Scientist: The target is a type II toxin-antitoxin system RelE/ParE family toxin from an unclassified Brevundimonas: MEIASIRHKALRQFAETGRSKGLPAALVGRLTNILAYIDAIATEDELLFPPNFGAHRLTGDRAGVWSLVLTRNWRLTFRVTPDLEIEDMDLEDYH

The starting antibody Fv, numbered sequentially along each chain, is: VH: QVQLQESGPGLVAPSQSLSITCTVSGFKLFLYRINWVRQPPGKGLEWLGMIGILDITTYNSALKSRLSISKDNSKSQVFLKMNSLHTDDTARYYCARTRHGRFDYWGQGTTVTVSS VL: DIVLTQSPASLSASVGETVTITCRASGNINNYLAWYQQKQGKSPQLLVYYASKLADGVPSRFSGSGSGTQYSLKINSLQPDDFGSYYCQHQLGFTVTFGGGTKLEIK

Backbone model:
């Protein structure tokens, strides 16, 4: 699925240049693996296939937003459009 | 306007290396997967490999030992290199953009002839 | 790896006829199948994706169908501009597979 926009500045720079400045160093390896997987899949349901991603949709005011576990305190979040594009990709600190 | 354009050497001797450049415009290269596909004269399409986010690559297993794909996101360019050329590598070479597991935009292709 | 088998390998038909080209997958591909048209001397162009959805600007006389392992491209009321080659394609994970192609010649 195409990643059409990345909201988080340091994540966008990482995706564009490979430079990880501004990202928690502990996330870089996992972000690399998750971004590669998301880029390669063709369907929304494939987000659920890796058991270690902890992928789920949020509820309430954030209904329709996907959340993936990076670490105990960090989440990768995004929307999937009806055209199967990923928008508003962001890193969230759940400290 | 999404556009892809290949530029290659035309004629190459056997045992040498092939280098082709795909120049893209109308989209942010770093977000999209670009594929290389070739077509020998009068024959079908053969997928060679791809490069995607964070320069992650995958190759056709039959050709993997001879292929290298790289890119420069700042120049909007994708590069194909193939080593140890044979006359069977004579083909039209295309770059194409992936969208949802399918190729929505193709370059016009560049013909490479491998001949002494 | 998925193997795609197209049939027929070549086909001749007259303007105004209806033709059907088939693509068979070696395993279930869950409708993740695309069809491409390649006119002589030109690049391939996307016609159909997700087995049955028409790409933008494709005439409604083209239609895709199928499920599981069996898929078809149908061209109603052939026009002179429809001659060329047709390919099916699937992607599973990172691996891309093309069918062998079908050459359509207009009588």
């Amino acid at each position: 699925m195409e990643i059409a926009s990345i909201r988080h500045k340091a994540l966008r720079q990482f995706a564009e240049t490979g430079r990880s400045k501004g990202l928690p160093a502990a996330l870089v390896g996992r972000l690399t693996n998750i971004l590669a997987y998301i880029d390669a899949i063709a369907t929304e349901d494939e987000l659920l296939f890796p058991p270690n991603f902890g992928a789920h949709r949020l509820t309430g005011d954030r209904a329709g937003v996907w959340s993936l576990v990076l670490t105990r305190n960090w989440r990768l979040t995004f929307r999937v459009t009806p055209d199967l594009e990923i928008e508003d990709m962001d890193l969230e600190d759940y400290h | 306007q999404v556009q892809l354009q290949e530029s290659g050497p035309g004629l190459v001797a056997p045992s040498q290396s092939l280098s082709i450049t795909c120049t893209v415009s109308g989209f942010k290269l770093f977000l999209y997967r670009i594929n290389w596909v070739r077509q020998p004269p009068g024959k079908g399409l053969e997928w060679l490999g791809m490069i995607g986010i964070l320069d992650i690559t995958t190759y056709n297993s039959a050709l993997k030992s001879r292929l290298s794909i790289s890119k420069d996101n700042s120049k909007s360019q994708v590069f194909l290199k193939m080593n140890s050329l044979h006359t069977d590598d004579t083909a039209r070479y295309y770059c194409a953009r992936t969208r949802h597991g399918r190729f929505d935009y193709w370059g016009q292709g560049t013909t490479v002839t491998v001949s002494s | 790896d998925i193997v795609l088998t197209q049939s027929p390998a070549s086909l001749s038909a007259s303007v105004g006829e209806t033709v059907t080209i088939t693509c068979r997958a070696s395993g279930n591909i869950n409708n993740y199948l695309a069809w491409y048209q390649q006119k002589q001397g030109k690049s391939p162009q996307l016609l159909v994706y997700y087995a049955s959805k028409l790409a933008d600007g494709v005439p409604s006389r083209f239609s895709g169908s199928g499920s599981g392992t069996q898929y078809s491209l149908k061209i109603n009321s052939l026009q002179p501009d429809d001659f060329g080659s047709y390919y099916c394609q699937h992607q599973l994970g990172f691996t891309v597979t093309f069918g062998g192609g079908t050459k359509l010649e207009i009588k």

Colleague: Every structure and outcome here is a computational prediction, with no assay behind it.

Scientist: Weaker or stronger: the binder with the heavy-chain edit H:R99L?

Colleague: Weaker, by prediction. In CDR-H3, H:R99 forms a salt bridge with target E85 and lies against target E2, hydrogen-bonding to it through its own backbone. Leucine keeps none of this, which probably explains the loss.

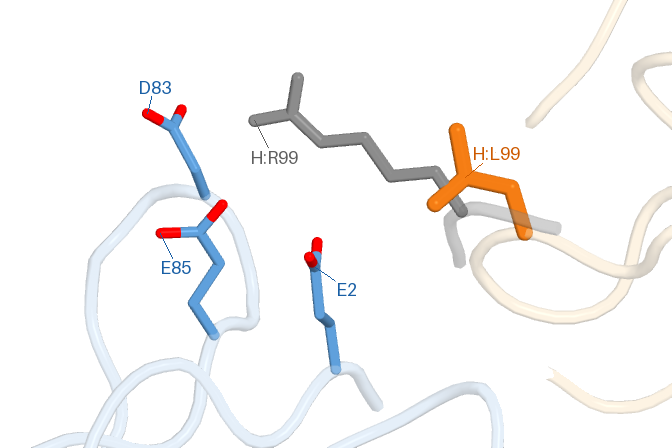
H:R99L near target E2, D83 and E85, with the old side chain gray, the new one orange and target residues blue. Dashes in these pictures mark polar contacts in a single prediction; the discussion ignores those that don't recur across predictions.

Scientist: How does L:Y32H, in the light chain, look for binding?

Colleague: Unremarkable, with predicted binding about the same. L:Y32 in CDR-L1 rests on target T43, while histidine finds no lasting contact, so that touch seems dispensable.

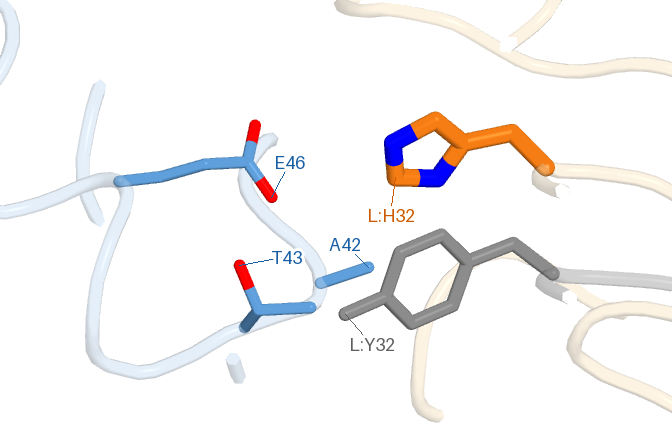
L:Y32H near target A42, T43 and E46.

Scientist: Does H:T98E hurt binding?

Colleague: Yes, it is predicted to hurt badly. H:T98 in CDR-H3 only grazes target E2, and with glutamate the binder has no reliable placement. Repulsion between the acidic side chains is a plausible cause.

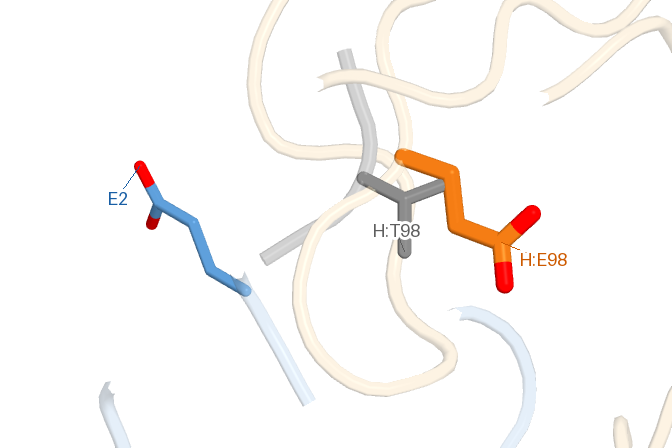
H:T98E beside target E2.

Scientist: Does the H:L31F variant hold the target more tightly?

Colleague: Seemingly not; its modelled grip loosens greatly. H:L31 in CDR-H1 nestles against target I3 and I6. Phenylalanine leaves the docking uncertain, perhaps because its rigid ring is too bulky for that hydrophobic spot.

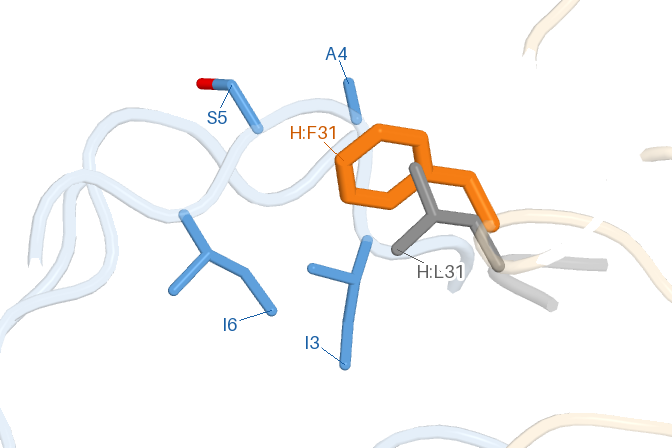
H:L31F with target I3, A4, S5 and I6.

Scientist: Does H:I56P disrupt association with the target?

Colleague: Yes, predicted association is severely disrupted. H:I56 in CDR-H2 leans on target A36. Proline loses that contact, and nearby H:I53 leaves target L35. Proline's constrained backbone may distort the loop.

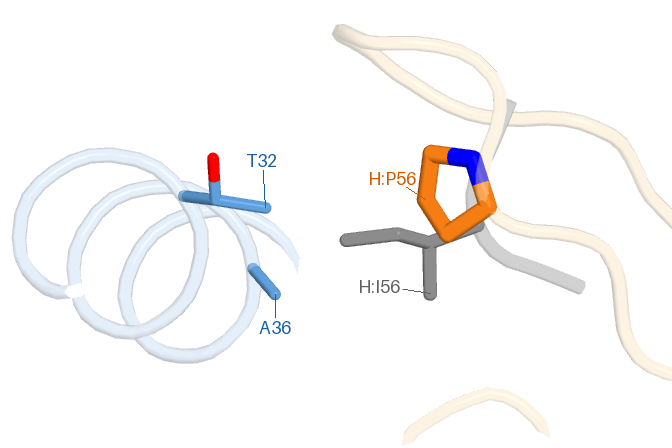
H:I56P near target T32 and A36.

Scientist: Predict the consequence of H:I56T for target engagement.

Colleague: Probably no change. Threonine only brushes target A36 and D39, and H:I53 again leaves target L35. Since reduced packing is tolerated here, proline's problem is more likely its backbone.

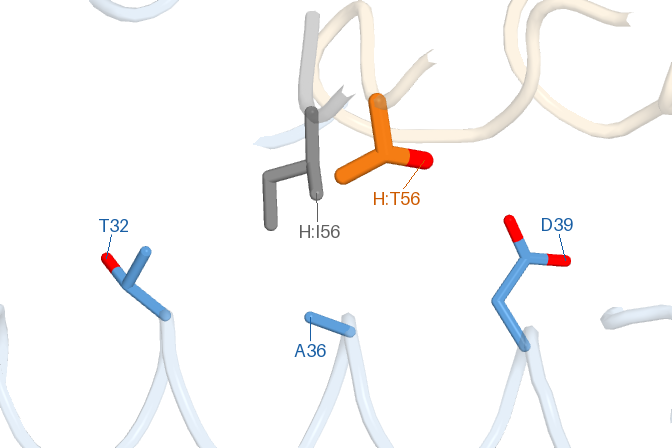
H:I56T near target T32, A36 and D39.

Scientist: Is the binder weaker or stronger with H:G52A?

Colleague: Stronger in the prediction, so this becomes the working design. Either residue at this CDR-H2 position just skims target D39. Elsewhere, H:H100 gains a hydrogen bond to target E85, H:R33 meets target E2 and L:F94 meets target D39, while some other packing is lost. Alanine may steady the loop, but its own contacts don't explain the gain.

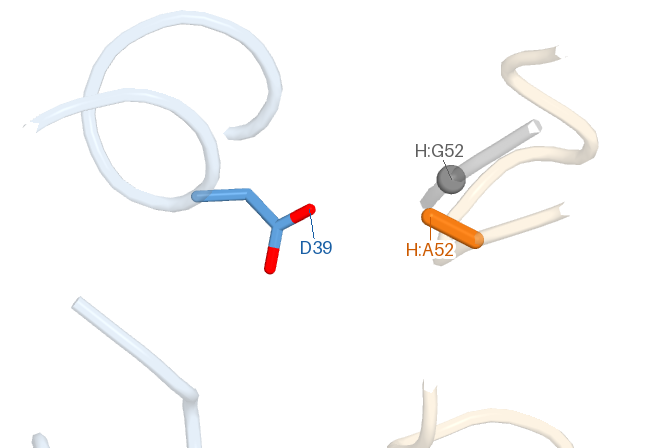
H:G52A beside target D39.

Scientist: On that background, how does H:R33L look?

Colleague: Computed binding is about level. H:R33 in CDR-H1 touches target E2, salt-bridges to target D39 and hydrogen-bonds to that aspartate's backbone. Leucine instead sits on target A40 as the binder shifts, bringing H:F30 against target T17 and G18. These contacts may compensate, but the working design keeps arginine.

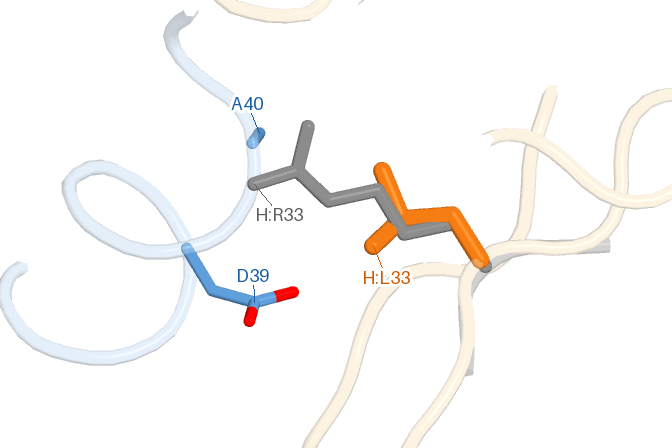
H:R33L with target D39 and A40, the old binder overlaid on the new pose.

Scientist: Does H:I53L harm binding?

Colleague: No, predicted binding is essentially unchanged. H:I53 in CDR-H2 lies against target A15 and D39, whereas leucine reaches target I3. That looks like an even trade between similarly sized hydrophobic side chains.

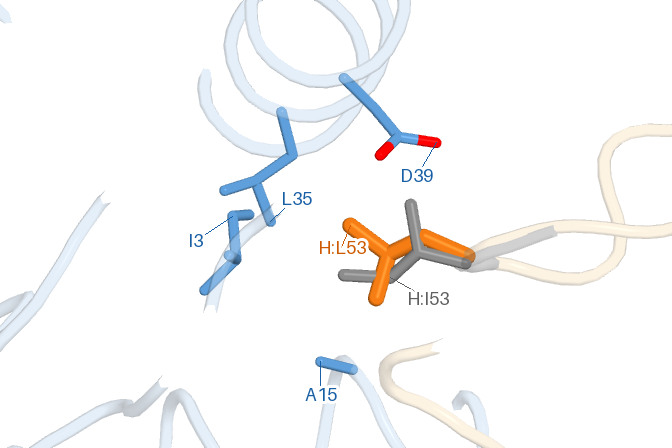
H:I53L among target I3, A15, L35 and D39.

Scientist: Does H:H100Y give a tighter hold?

Colleague: Seemingly not; the predicted hold is far looser. H:H100 in CDR-H3 hydrogen-bonds with target E2, E85 and the backbone of D83. With tyrosine, no convincing bound arrangement emerges, suggesting that the larger ring cannot fit this polar network.

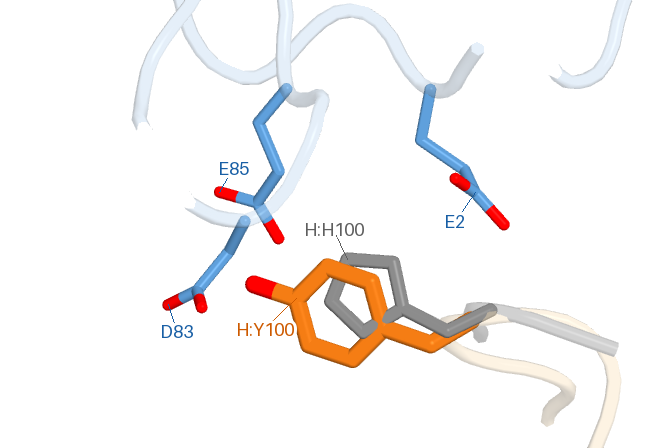
H:H100Y with target E2, D83 and E85, the variant overlaid on the earlier design's pose.

Scientist: Is association disrupted by H:R33E?

Colleague: Yes, severely, as modelled. The salt bridge to target D39 goes, and the binder sits differently, with glutamate hydrogen-bonding to target N52. Because leucine is tolerated, repulsion from target D39 is a likelier cause than the missing bridge alone.

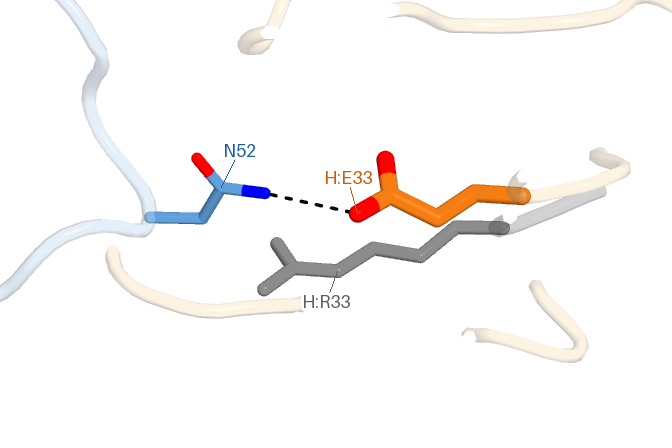
H:R33E with target N52, the old binder overlaid on the new pose.

Scientist: What should H:I53Y do to engagement?

Colleague: Much weaker engagement is expected. Isoleucine fits against target A15 and D39, but the tyrosine variant cannot be placed with confidence. A space that accepts leucine may be too tight for an aromatic ring.

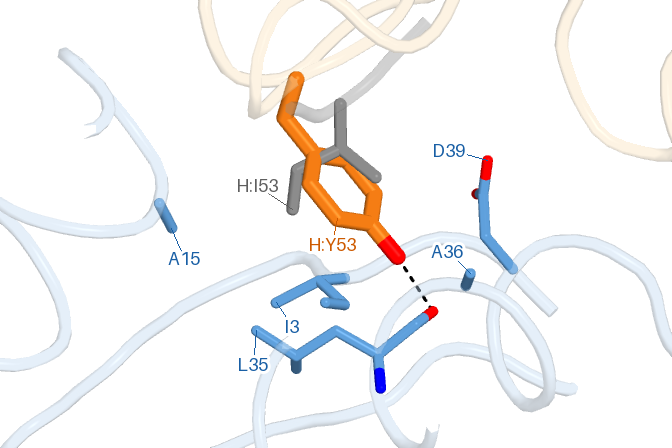
H:I53Y among target I3, A15, L35, A36 and D39.

Scientist: Weaker or stronger with H:R99Y?

Colleague: Stronger, as computed, and it joins H:G52A in the working design. Tyrosine keeps arginine's packing against target E2 and replaces the salt bridge to target E85 with a hydrogen bond and packing. H:H100 moves its contacts from target E85 toward E2 and L84, and L:Y32 meets target A42. Unlike leucine, tyrosine offers both a broad surface and a polar tip, which may suit these glutamates.

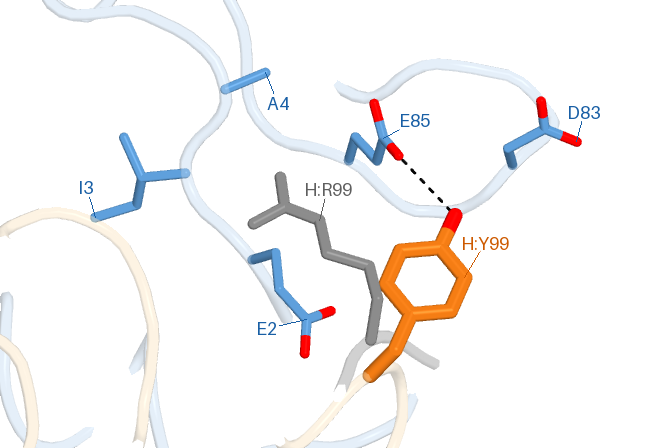
H:R99Y with target E2, I3, A4, D83 and E85.

Scientist: How does binding look with L:Y32F in this round?

Colleague: Much the same, by prediction. Both rings rest on target A42, so the hydroxyl seems to add little. L:F94 loses contact with target D39 without apparent cost. The tyrosine stays.

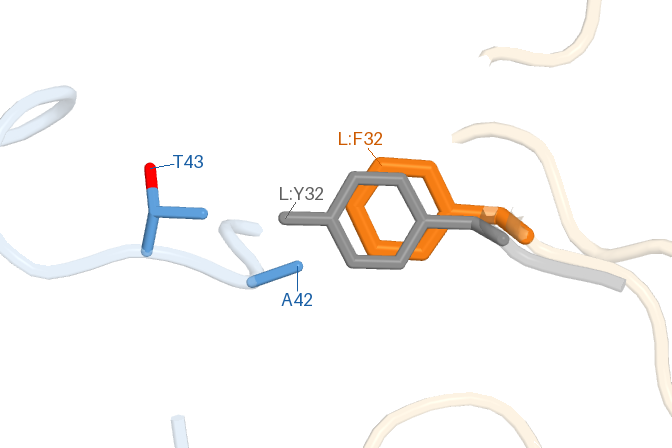
L:Y32F beside target A42 and T43.

Scientist: Does H:I53K hurt binding?

Colleague: Yes, predicted binding falls sharply. Isoleucine's contacts with target A15 and D39 give way to an uncertain complex. Although that aspartate could pair with lysine, the largely hydrophobic surroundings probably disfavor a charge.

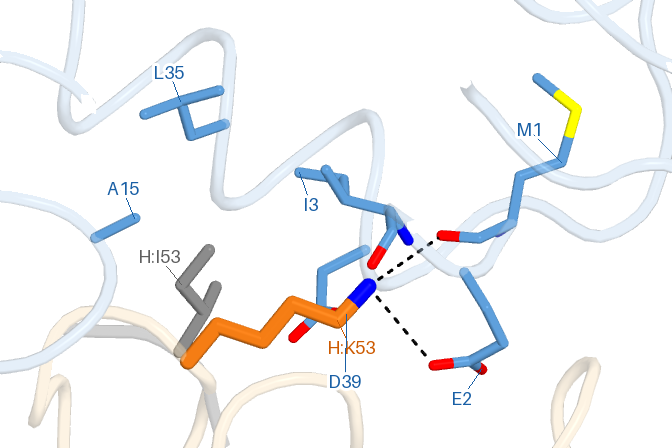
H:I53K among target M1, E2, I3, A15, L35 and D39.

Scientist: Does the H:L54W variant grip more tightly?

Colleague: Seemingly not; its computed grip loosens. H:L54 in CDR-H2 sits among target F14, A15, T32 and L35. Tryptophan leaves target T32 but reaches target L11, L31 and M89, hydrogen-bonding to the L11 backbone. Meanwhile, target D39 loses its backbone hydrogen bond with H:R33 and its packing with H:I53. The big ring may gain contacts by displacing its neighbors.

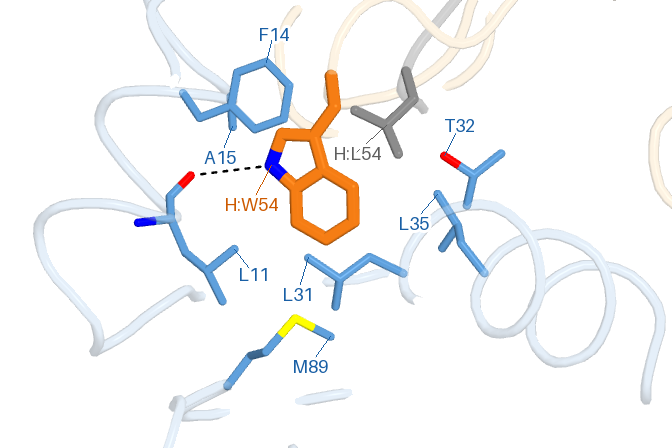
H:L54W among target L11, F14, A15, L31, T32, L35 and M89.

Scientist: Does H:Y99H disrupt association?

Colleague: Yes, modelled association weakens. Histidine still touches target E2 and hydrogen-bonds to target E85, but lacks tyrosine's packing against the latter. H:H100 also leaves target L84, and L:Y32 leaves target A42. The hydrogen bond alone apparently cannot match the larger ring.

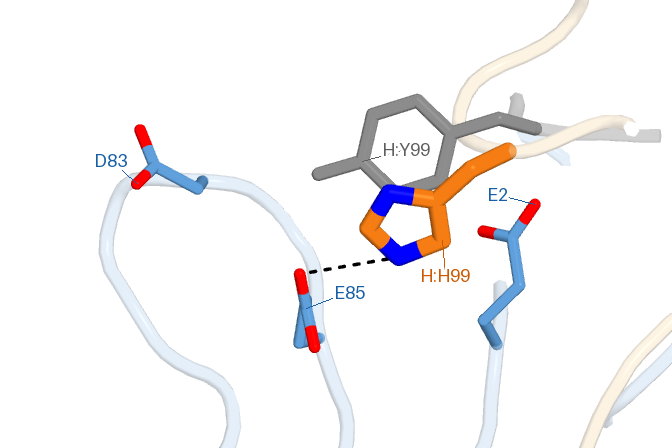
H:Y99H near target E2, D83 and E85.

Scientist: Predict the consequence of H:G101Q for engagement.

Colleague: Much stronger engagement is predicted, and the working design takes the edit. H:G101 in CDR-H3 makes no consistent contact, whereas glutamine lies against target A42. It may fill unused space, outweighing the lost contact between L:F94 and target D39, though that packing may not explain so large a gain.

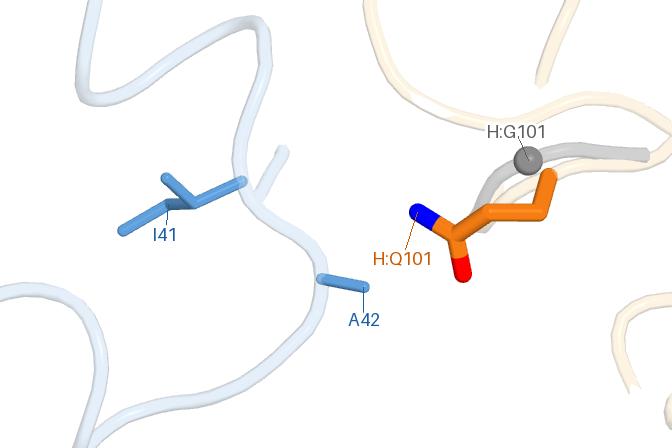
H:G101Q beside target I41 and A42.

Scientist: Which design is best overall?

Colleague: The one carrying H:G52A/H:R99Y/H:G101Q, predicted to bind far better than the start, with a confidently modelled interface: VH: QVQLQESGPGLVAPSQSLSITCTVSGFKLFLYRINWVRQPPGKGLEWLGMIAILDITTYNSALKSRLSISKDNSKSQVFLKMNSLHTDDTARYYCARTYHQRFDYWGQGTTVTVSS VL: DIVLTQSPASLSASVGETVTITCRASGNINNYLAWYQQKQGKSPQLLVYYASKLADGVPSRFSGSGSGTQYSLKINSLQPDDFGSYYCQHQLGFTVTFGGGTKLEIK

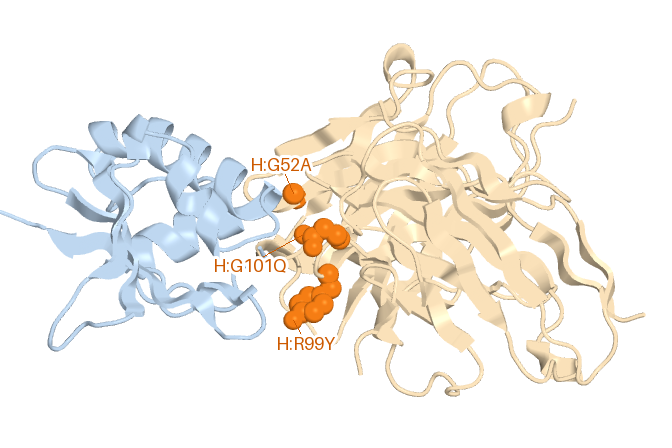
The whole final complex, with the target pale blue, the binder pale orange and the side chains of H:G52A/H:R99Y/H:G101Q as orange spheres.

Scientist: What does this target want from a binder?

Colleague: Against the target helices bearing A15 and L35, the predictions favor medium-sized aliphatic side chains at H:53 and H:54, with H:F30 alongside. They prefer leucine to phenylalanine at H:31, by target I3, and alanine to glycine at H:52. Around target E2 and E85, they favor rings that both pack and hydrogen-bond: H:Y99 and H:H100. H:Q101 and L:Y32 cover target A42, while H:R33 pairs with target D39, though leucine can substitute in a shifted pose.

There is room for histidine or phenylalanine at L:32 and threonine at H:56. The predictions argue against glutamate at H:33 or H:98, near the target's own acids, lysine at H:53, proline at H:56, leucine or histidine at H:99, and bulkier aromatics at H:31, H:53, H:54 or H:100.